Engineer: A tryptophan sits among the helices of the site on our target, a putative DNA-binding domain-containing protein from Burkholderiales.

The target sequence, possibly a single domain of the protein, is: MTSLAQLQVDFQRHLLTGDAAIATHIRASGIGTARRLHIYHHAYRMRLVDTLRDSFGHTLLYLGDEHFNAAALAHVEGHASTHASLRWYGHDFPDTLAARFVEAPQVAELAQLDWALRRAFDGPDAPVLTLADLAALAPERWADVGFSLHPTYARLQLRQNTLAIWQALDQDREPPEAEPLDEPGELLIWRRGHQPHFRSLQPLESAALAGLHAGLGFAAVCAAMSEQFPSEDAAAAVGGLLRRWVDEELLSAVR

The starting minibinder, 84 residues long, is: DPMTKKEKKLKKKLAKEFLRFAKKEKEEEEKQYAGNPELLKEIDELHKEFIKDIKNAKSPKQTMEAFMILIINVLKAIQQAEQQ

The two are predicted to dock like this:
């Protein structure tokens, strides 16, 4: 005799994987049970494909429906969702695209950018550090103060002209031909207000943000940048970047 | 307690960098806010206090304090003027 709890587990498993175990436990149903289970399994797989289409919109525009749906279906067949949330479904879809489009590495990079922007959109809320908060600091705190970055802070490395491709697709323009960058690029990604944002990072800002993220105090970051970039006024440049980070709402707390 | 040789070098280097940066920033602020003489007067006083504080700083930490106070107070003055 199958318990109600076991029937619920078997039904959920069928929705996720297509496992037919629930049909063997329902004795009285005939042709109708198998047909209903098939309909639910198909609907669930299509829901997962729709989730990928929603999360990877610019990648979808780039590949077109046929190539995208083929990749998404292949992904769904190998990757069951967790019970936590469909919002996380697709974290490894860029890997599927990298394997499928070996000769077009910009495809996986587009997917990584789409995913990073989705994560920023869905990320946790946090307070935003203001100029008033900084002005309230006692002067001696500047020697040892640290800053928390917004919890949606993320970095993405690019080797192709993927940013230009993404921007053209976002504006409904023909994307440029894919080509490697002369040097690897880096994007900063975060949420400002209710919207994800991203921009390119130069080496000095990249190193400074990495230091803050690792827990270095602000003065320690400034000193480290002065040593790492000795031919520049790097400590002063980091001080000036604080204005930008406050304006961009990139900082969430004083430490 | 006296500064180490390393700390004296760092203080001197930071003061030089911050004075150069502040001079360039003041010139840009004077151009950008030429139409707001009350804001420019406030900015000028903040830069005067900064120069005084840098001259009186006894450590790299105090040099950093002086610079960050200038940065924050100029930004606050600009933000307040733009809200009016």
């Amino acid at each position: 005799m199958t318990s109600l709890a076991q029937l619920q587990v078997d039904f959920q498993r069928h929705l996720l994987t297509g496992d037919a175990a629930i049909a063997t436990h329902i004795r009285a149903s005939g042709i109708g049970t198998a047909r209903r289970l098939h309909i639910y399994h198909h609907a669930y797989r299509m829901r997962l494909v729709d989730t990928l289409r929603d999360s990877f919109g610019h990648t979808l525009l780039y590949l077109g429906d046929e190539h995208f749906n083929a990749a998404a279906l292949a992904h769904v067949e190998g990757h069951a969702s967790t019970h936590a949330s469909l919002r996380w479904y697709g974290h490894d879809f860029p890997d599927t695209l990298a394997a499928r489009f070996v000769e077009a590495p910009q495809v996986a990079e587009l997917a990584q950018l789409d995913w990073a922007l989705r994560r920023a959109f869905d990320g946790p809320d946090a307070p935003v550090l203001t100029l008033a908060d900084l002005a309230a600091l006692a002067p001696e705190r500047w020697a040892d103060v640290g800053f928390s970055l917004h919890p949606t802070y993320a970095r993405l490395q690019l080797r192709q002209n993927t940013l230009a491709i993404w921007q053209a697709l976002d504006q409904d323009r023909e994307p440029p031909e894919a080509e490697p960058l002369d040097e690897p690029g880096e994007l900063l990604i975060w949420r400002r207000g209710h919207q994800p944002h991203f921009r390119s990072l130069q080496p000095l800002e990249s190193a400074a943000l990495a230091g803050l993220h690792a827990g270095l105090g602000f003065a320690a970051v400034c000193a480290a940048m002065s040593e790492q970039f000795p031919s520049e006024d790097a400590a002063a440049a980091v001080g000036g970047l604080l204005r930008r980070w406050v304006d961009e709402e990139l900082l969430s707390a004083v430490r | 307690d006296p500064m180490t040789k390393k700390e004296k070098k760092l203080k001197k280097k930071l003061a030089k960098e911050f004075l150069r940066f502040a001079k360039k920033e003041k010139e840009e602020e004077e151009k950008q806010y030429a139409g707001n003489p009350e804001l420019l007067k406030e900015i000028d006083e903040l830069h005067k206090e900064f120069i005084k504080d840098i001259k009186n700083a006894k450590s790299p930490k105090q040099t950093m304090e002086a610079f960050m106070i200038l940065i924050i107070n100029v930004l606050k003055a600009i933000q307040q003027a733009e809200q009016q």

Analyst: That tryptophan is W142, and every residue we number above 100 likewise belongs to the target. The structures and binding changes all come from computation, with no laboratory measurement. Each trial is compared with the baseline, the best design up to that point.

Engineer: On the binder's first helix, F18 rests against target A235 and A236. What does F18N do?

Analyst: The modelled interaction gets far weaker, and the binder cannot be placed reliably. A small polar amide is probably a poor substitute for a ring covering these nonpolar alanines.

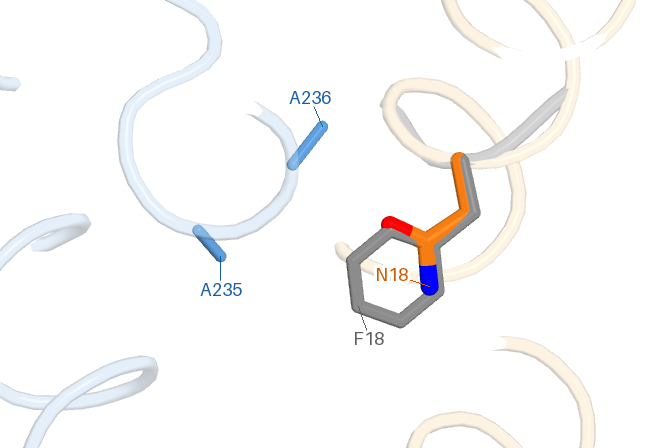
F18N near target A235 and A236, with the old side chain gray, the new one orange and target residues blue. The close-ups each come from a single predicted structure, whose polar contacts are dashed; the text goes by what most predictions agree on, which may be fewer bonds.

Engineer: R20, on the same helix, forms a salt bridge with target D233. How does R20K compare?

Analyst: Computed binding goes down. Lysine still makes the salt bridge, so the contacts don't explain the loss. Preserving a charge pair does not guarantee an equivalent design.

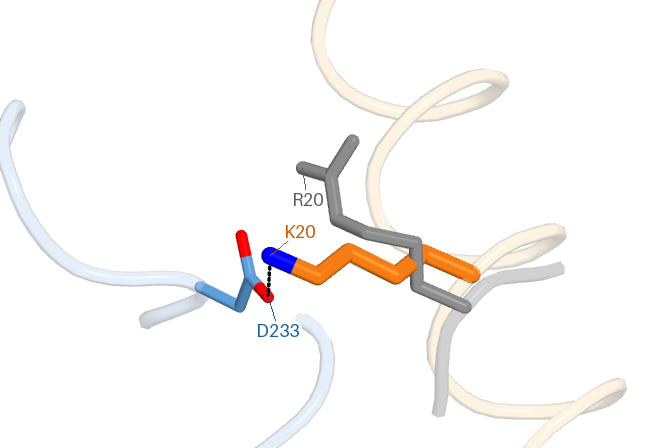
R20K beside target D233.

Engineer: On the binder's third helix, I72 lies against target L134, A135 and W142. What about I72Y?

Analyst: That mutation is expected to reduce affinity. Tyrosine keeps A135 and W142, reaches P139 and hydrogen bonds to the backbone of L137, but leaves L134. Binder K13, F21 and F67 also gain contacts. Despite those additions, this hydrophobic patch seems to suit a compact aliphatic side chain better.

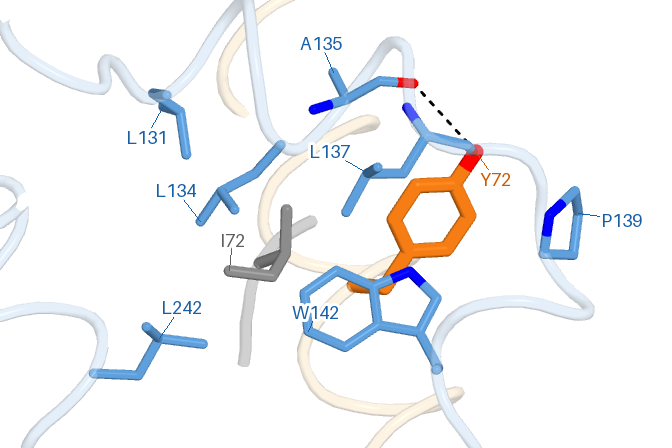
I72Y among target L134, A135, L137, P139 and W142.

Engineer: Binder E65, also on the third helix, touches W142. What happens with E65W?

Analyst: Computed binding drops sharply. The new tryptophan contacts target P139, E140 and W142 and hydrogen bonds to the P139 backbone, while binder E17 loses its hydrogen bond to S226. Accommodating so large a ring may disturb how the rest of the binder sits.

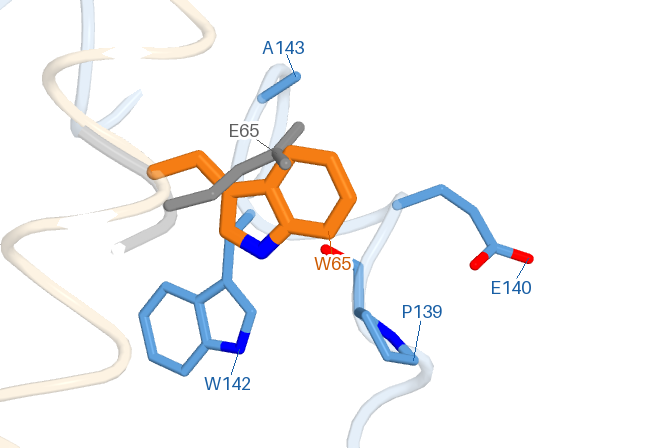
E65W with target P139, E140, W142 and A143.

Engineer: E17, on the first helix, hydrogen bonds to target S226 and the backbone of A235, and lies against D233, another negative charge. And E17Y?

Analyst: The modelled interaction becomes much weaker, with no dependable bound arrangement. My inference is that the bulky ring cannot fit where the slimmer polar side chain reaches the target's backbone.

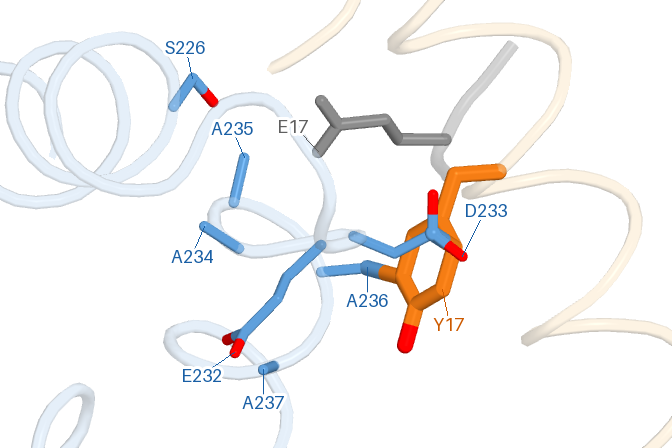
E17Y near target S226, D233 and A235.

Engineer: Back at binder R20 and its salt bridge to D233, what does R20F give?

Analyst: A large fall in computed binding, and the prediction leaves the binder's position uncertain. A rigid hydrophobic ring may be poorly suited beside the charged aspartate. This trial cannot separate adding the ring from removing the bridge.

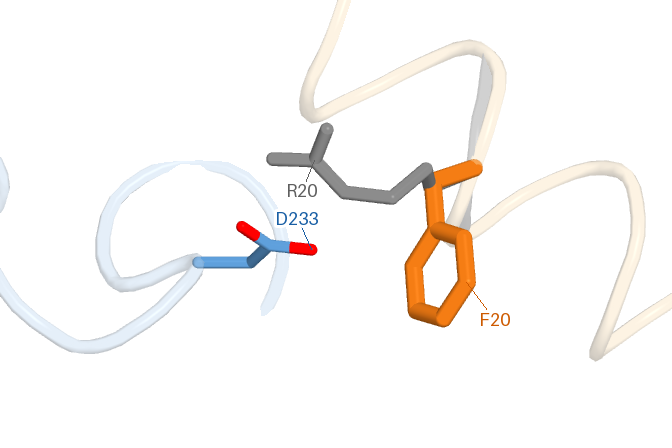
R20F beside target D233.

Engineer: L75, on the third helix, contacts target L131 and R243. How does L75A fare?

Analyst: The modelled interaction gets far stronger, and this variant replaces the start as the baseline. Alanine touches the same L131 and R243, so the partners alone don't explain the gain. Possibly leucine crowds this spot, and a methyl group lets the helix settle more comfortably.

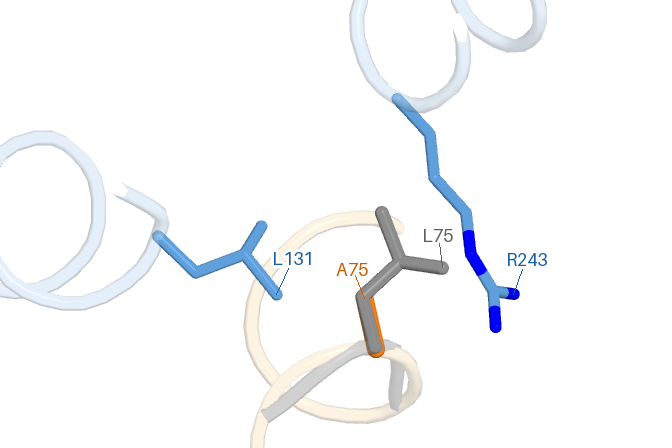
L75A with target L131 and R243.

Engineer: Its neighbor K76 touches target A135. What comes of K76Y?

Analyst: It is expected to enhance affinity, and it joins L75A in the baseline. Tyrosine spreads across target L131, A132 and A135, and its ring probably covers that nonpolar surface better than lysine does. Elsewhere, binder E17 gains a hydrogen bond to the A236 backbone, and E25 forms a salt bridge with R243.

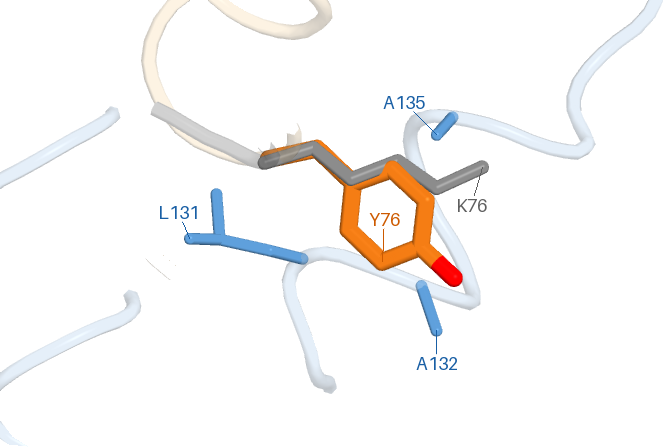
K76Y alongside target L131, A132 and A135.

Engineer: F67, on the third helix, sits against target A236. What is the effect of F67N?

Analyst: Computed binding goes down steeply, so F67 stays. Asparagine makes no consistent contact with the target, although binder M64 picks up A223 and I71 picks up G239. As at position 18, the likely cost is losing hydrophobic cover over a small target residue.

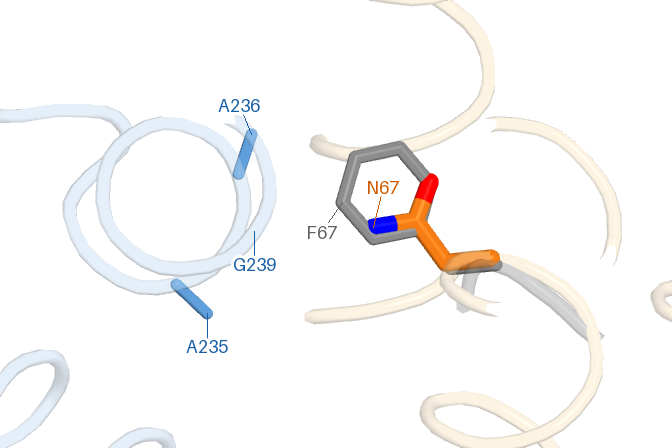
F67N near target A235, A236 and G239.

Engineer: Next to it, binder M68 touches target W142, F218, G239 and L242. What about M68F?

Analyst: The modelled interaction strengthens, and M68F is carried forward. Phenylalanine keeps W142 and F218 and trades G239 and L242 for A219 and C222. A ring plausibly fits well beside those aromatic residues, enough to outweigh losing binder E25's salt bridge and M64's contact with C222.

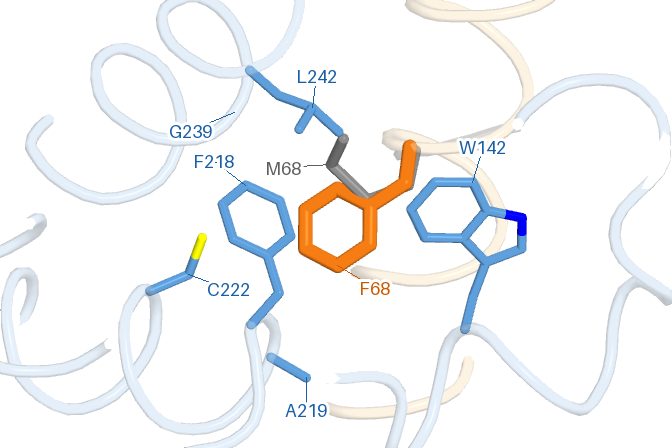
M68F among target W142, F218, A219, C222, G239 and L242.

Engineer: L14, on the first helix, only grazes target S226 and A235. How does L14S turn out?

Analyst: It is expected to reduce affinity greatly. Serine has no lasting target contact. Binder K13 loses its hydrogen bond to S226, and E17 loses its hold on D233 and the A235 backbone, although F21, K61 and M64 gain contacts. The leucine may support the helix in a position that lets its neighbors reach the target.

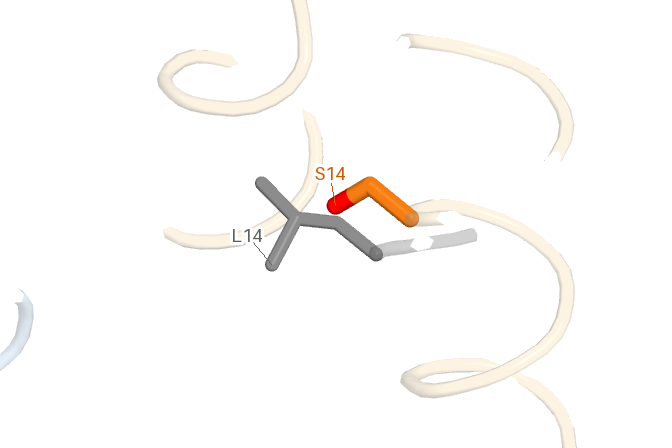
L14S on the binder.

Engineer: In this baseline, binder E65 contacts target P139 and W142. What does E65P do?

Analyst: Computed binding is about the same, so the baseline stands. Proline touches W142 and A143, and binder K13 gains a hydrogen bond to the S226 backbone. Proline often disrupts helices but appears tolerated here. Taken with E65W, this suggests that avoiding bulk matters more than keeping the charge.

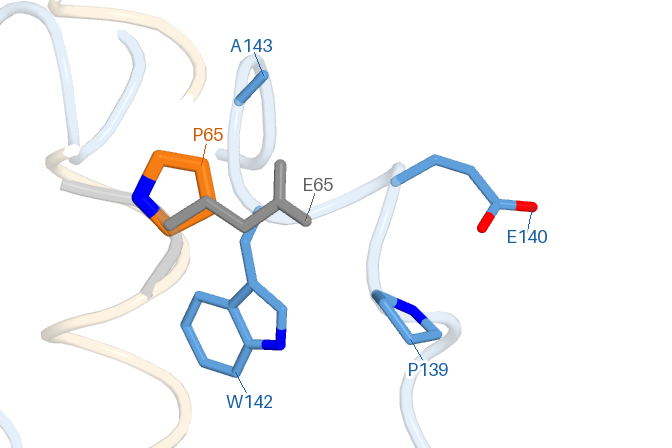
E65P with target P139, W142 and A143.

Engineer: Binder I72 now touches target L242 as well as L134, A135 and W142. And with I72V?

Analyst: The modelled interaction holds roughly steady, and isoleucine stays. Valine loses L242 but keeps the others, while binder K13 again reaches the S226 backbone. Unlike tyrosine, valine preserves the branched aliphatic shape and the L134 contact, which may be enough.

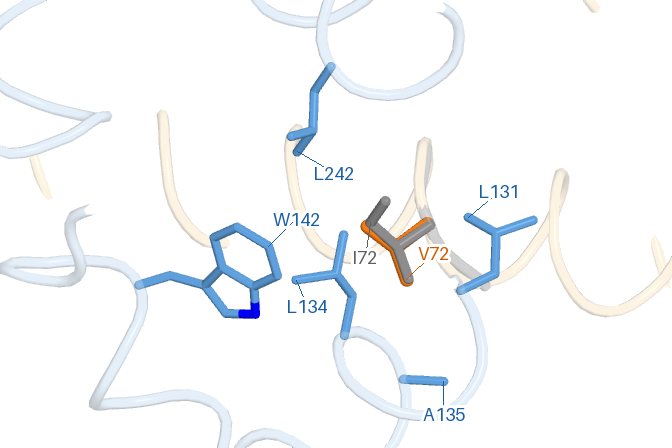
I72V among target L134, A135, W142 and L242.

Engineer: F21, on the first helix, leans on target A236. What follows from F21I?

Analyst: A much weaker modelled interaction, without a trustworthy placement of the binder. Isoleucine is hydrophobic too, so the position seems to need more than that, perhaps the reach and flat face of the ring.

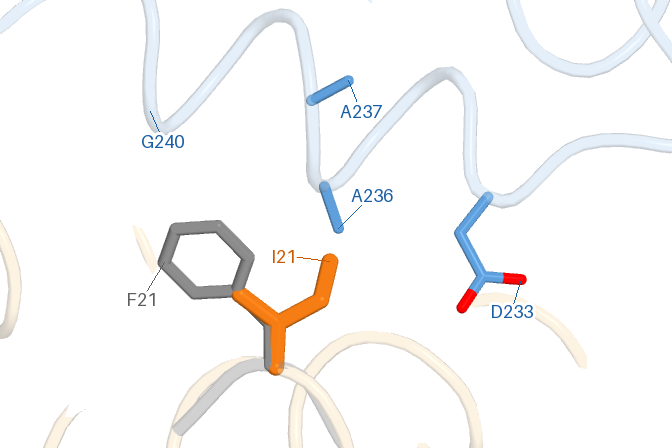
F21I near target D233, A236, A237 and G240.

Engineer: Binder E17 still lies against D233, and now hydrogen bonds to the backbone of target A235 and A236. How does E17Q compare?

Analyst: Expected affinity hardly moves, and the mutation is not kept. Glutamine contacts D233, A235 and A236 and hydrogen bonds to the backbone from A234 through A236. Binder K13 adds its bond to the S226 backbone. Removing the like charge brings no clear benefit, so shape and hydrogen bonding probably matter more here.

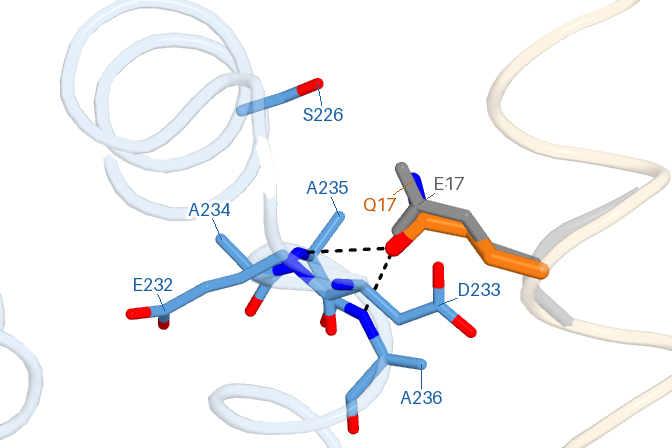
E17Q with target D233, A234, A235 and A236.

Engineer: K61, on the third helix, touches target A143. What happens with K61Q?

Analyst: Computed binding stays about level, leaving the baseline as it is. Glutamine has no persistent target contact, while binder K13 bonds to the S226 backbone and E25 regains its salt bridge with R243. The A143 contact appears to contribute little.

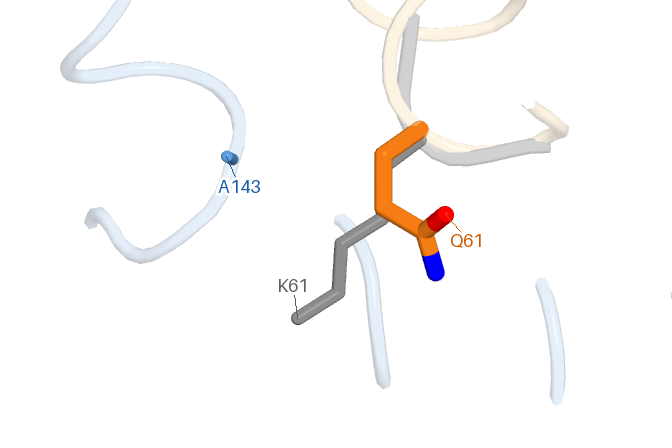
K61Q beside target A143.

Engineer: Binder R20 still pairs with target D233. What about R20A?

Analyst: The modelled interaction is essentially unchanged, and R20 is retained. Alanine makes no regular contact with the target, and a salt bridge appears between binder K6 and target E227, which may compensate. The D233 bridge looks dispensable in this baseline. That suggests the ring itself hurts in R20F, though that trial uses an earlier baseline, and R20K remains unexplained.

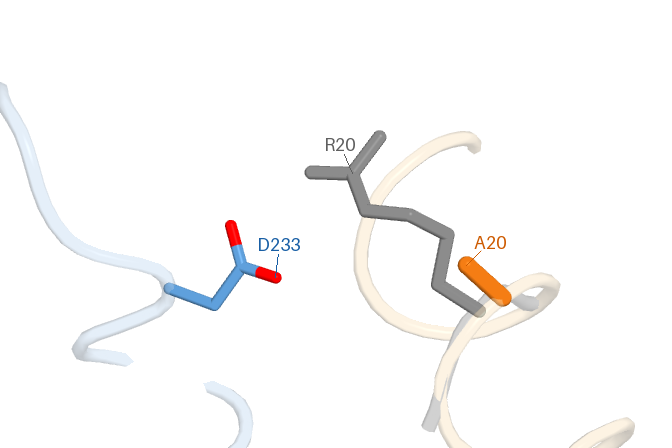
R20A beside target D233.

Engineer: Which design ranks highest overall?

Analyst: The one carrying M68F, L75A and K76Y. Its computed binding is far stronger than the start's, and its interface is predicted with confidence.

Its sequence is: DPMTKKEKKLKKKLAKEFLRFAKKEKEEEEKQYAGNPELLKEIDELHKEFIKDIKNAKSPKQTMEAFFILIINVAYAIQQAEQQ

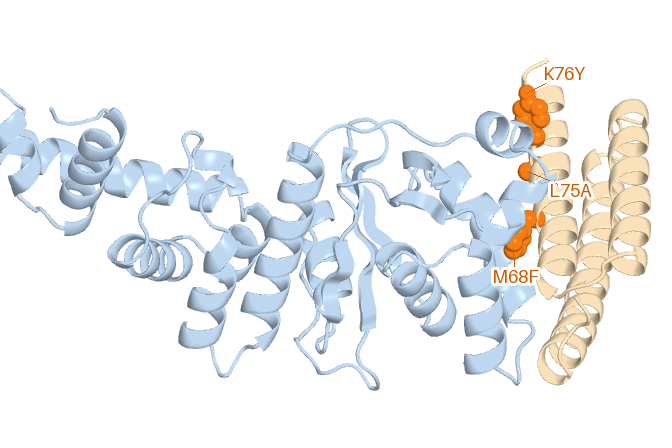
The whole final complex, with the target pale blue, the binder pale orange and the side chains changed by M68F, L75A and K76Y as orange spheres.

Engineer: So what does this target want from a binder?

Analyst: The predictions favor nonpolar side chains sized to each spot. On the binder's third helix, that means an aromatic ring at 68 against target W142 and F218, isoleucine or valine at 72 against L134 and A135, a small residue at 75 facing L131 and R243, and tyrosine at 76 across L131, A132 and A135.

Around target A235 and A236, they favor phenylalanines at binder positions 18, 21 and 67, a supporting leucine at 14, and glutamate or glutamine at 17 to hydrogen bond with the backbone. The charges at 17, 20, 61 and 65 each appear individually replaceable. The predictions argue against bulky aromatics at 17, 20, 65 and 72, small polar residues at 14, 18 and 67, lysine at 20 and isoleucine at 21.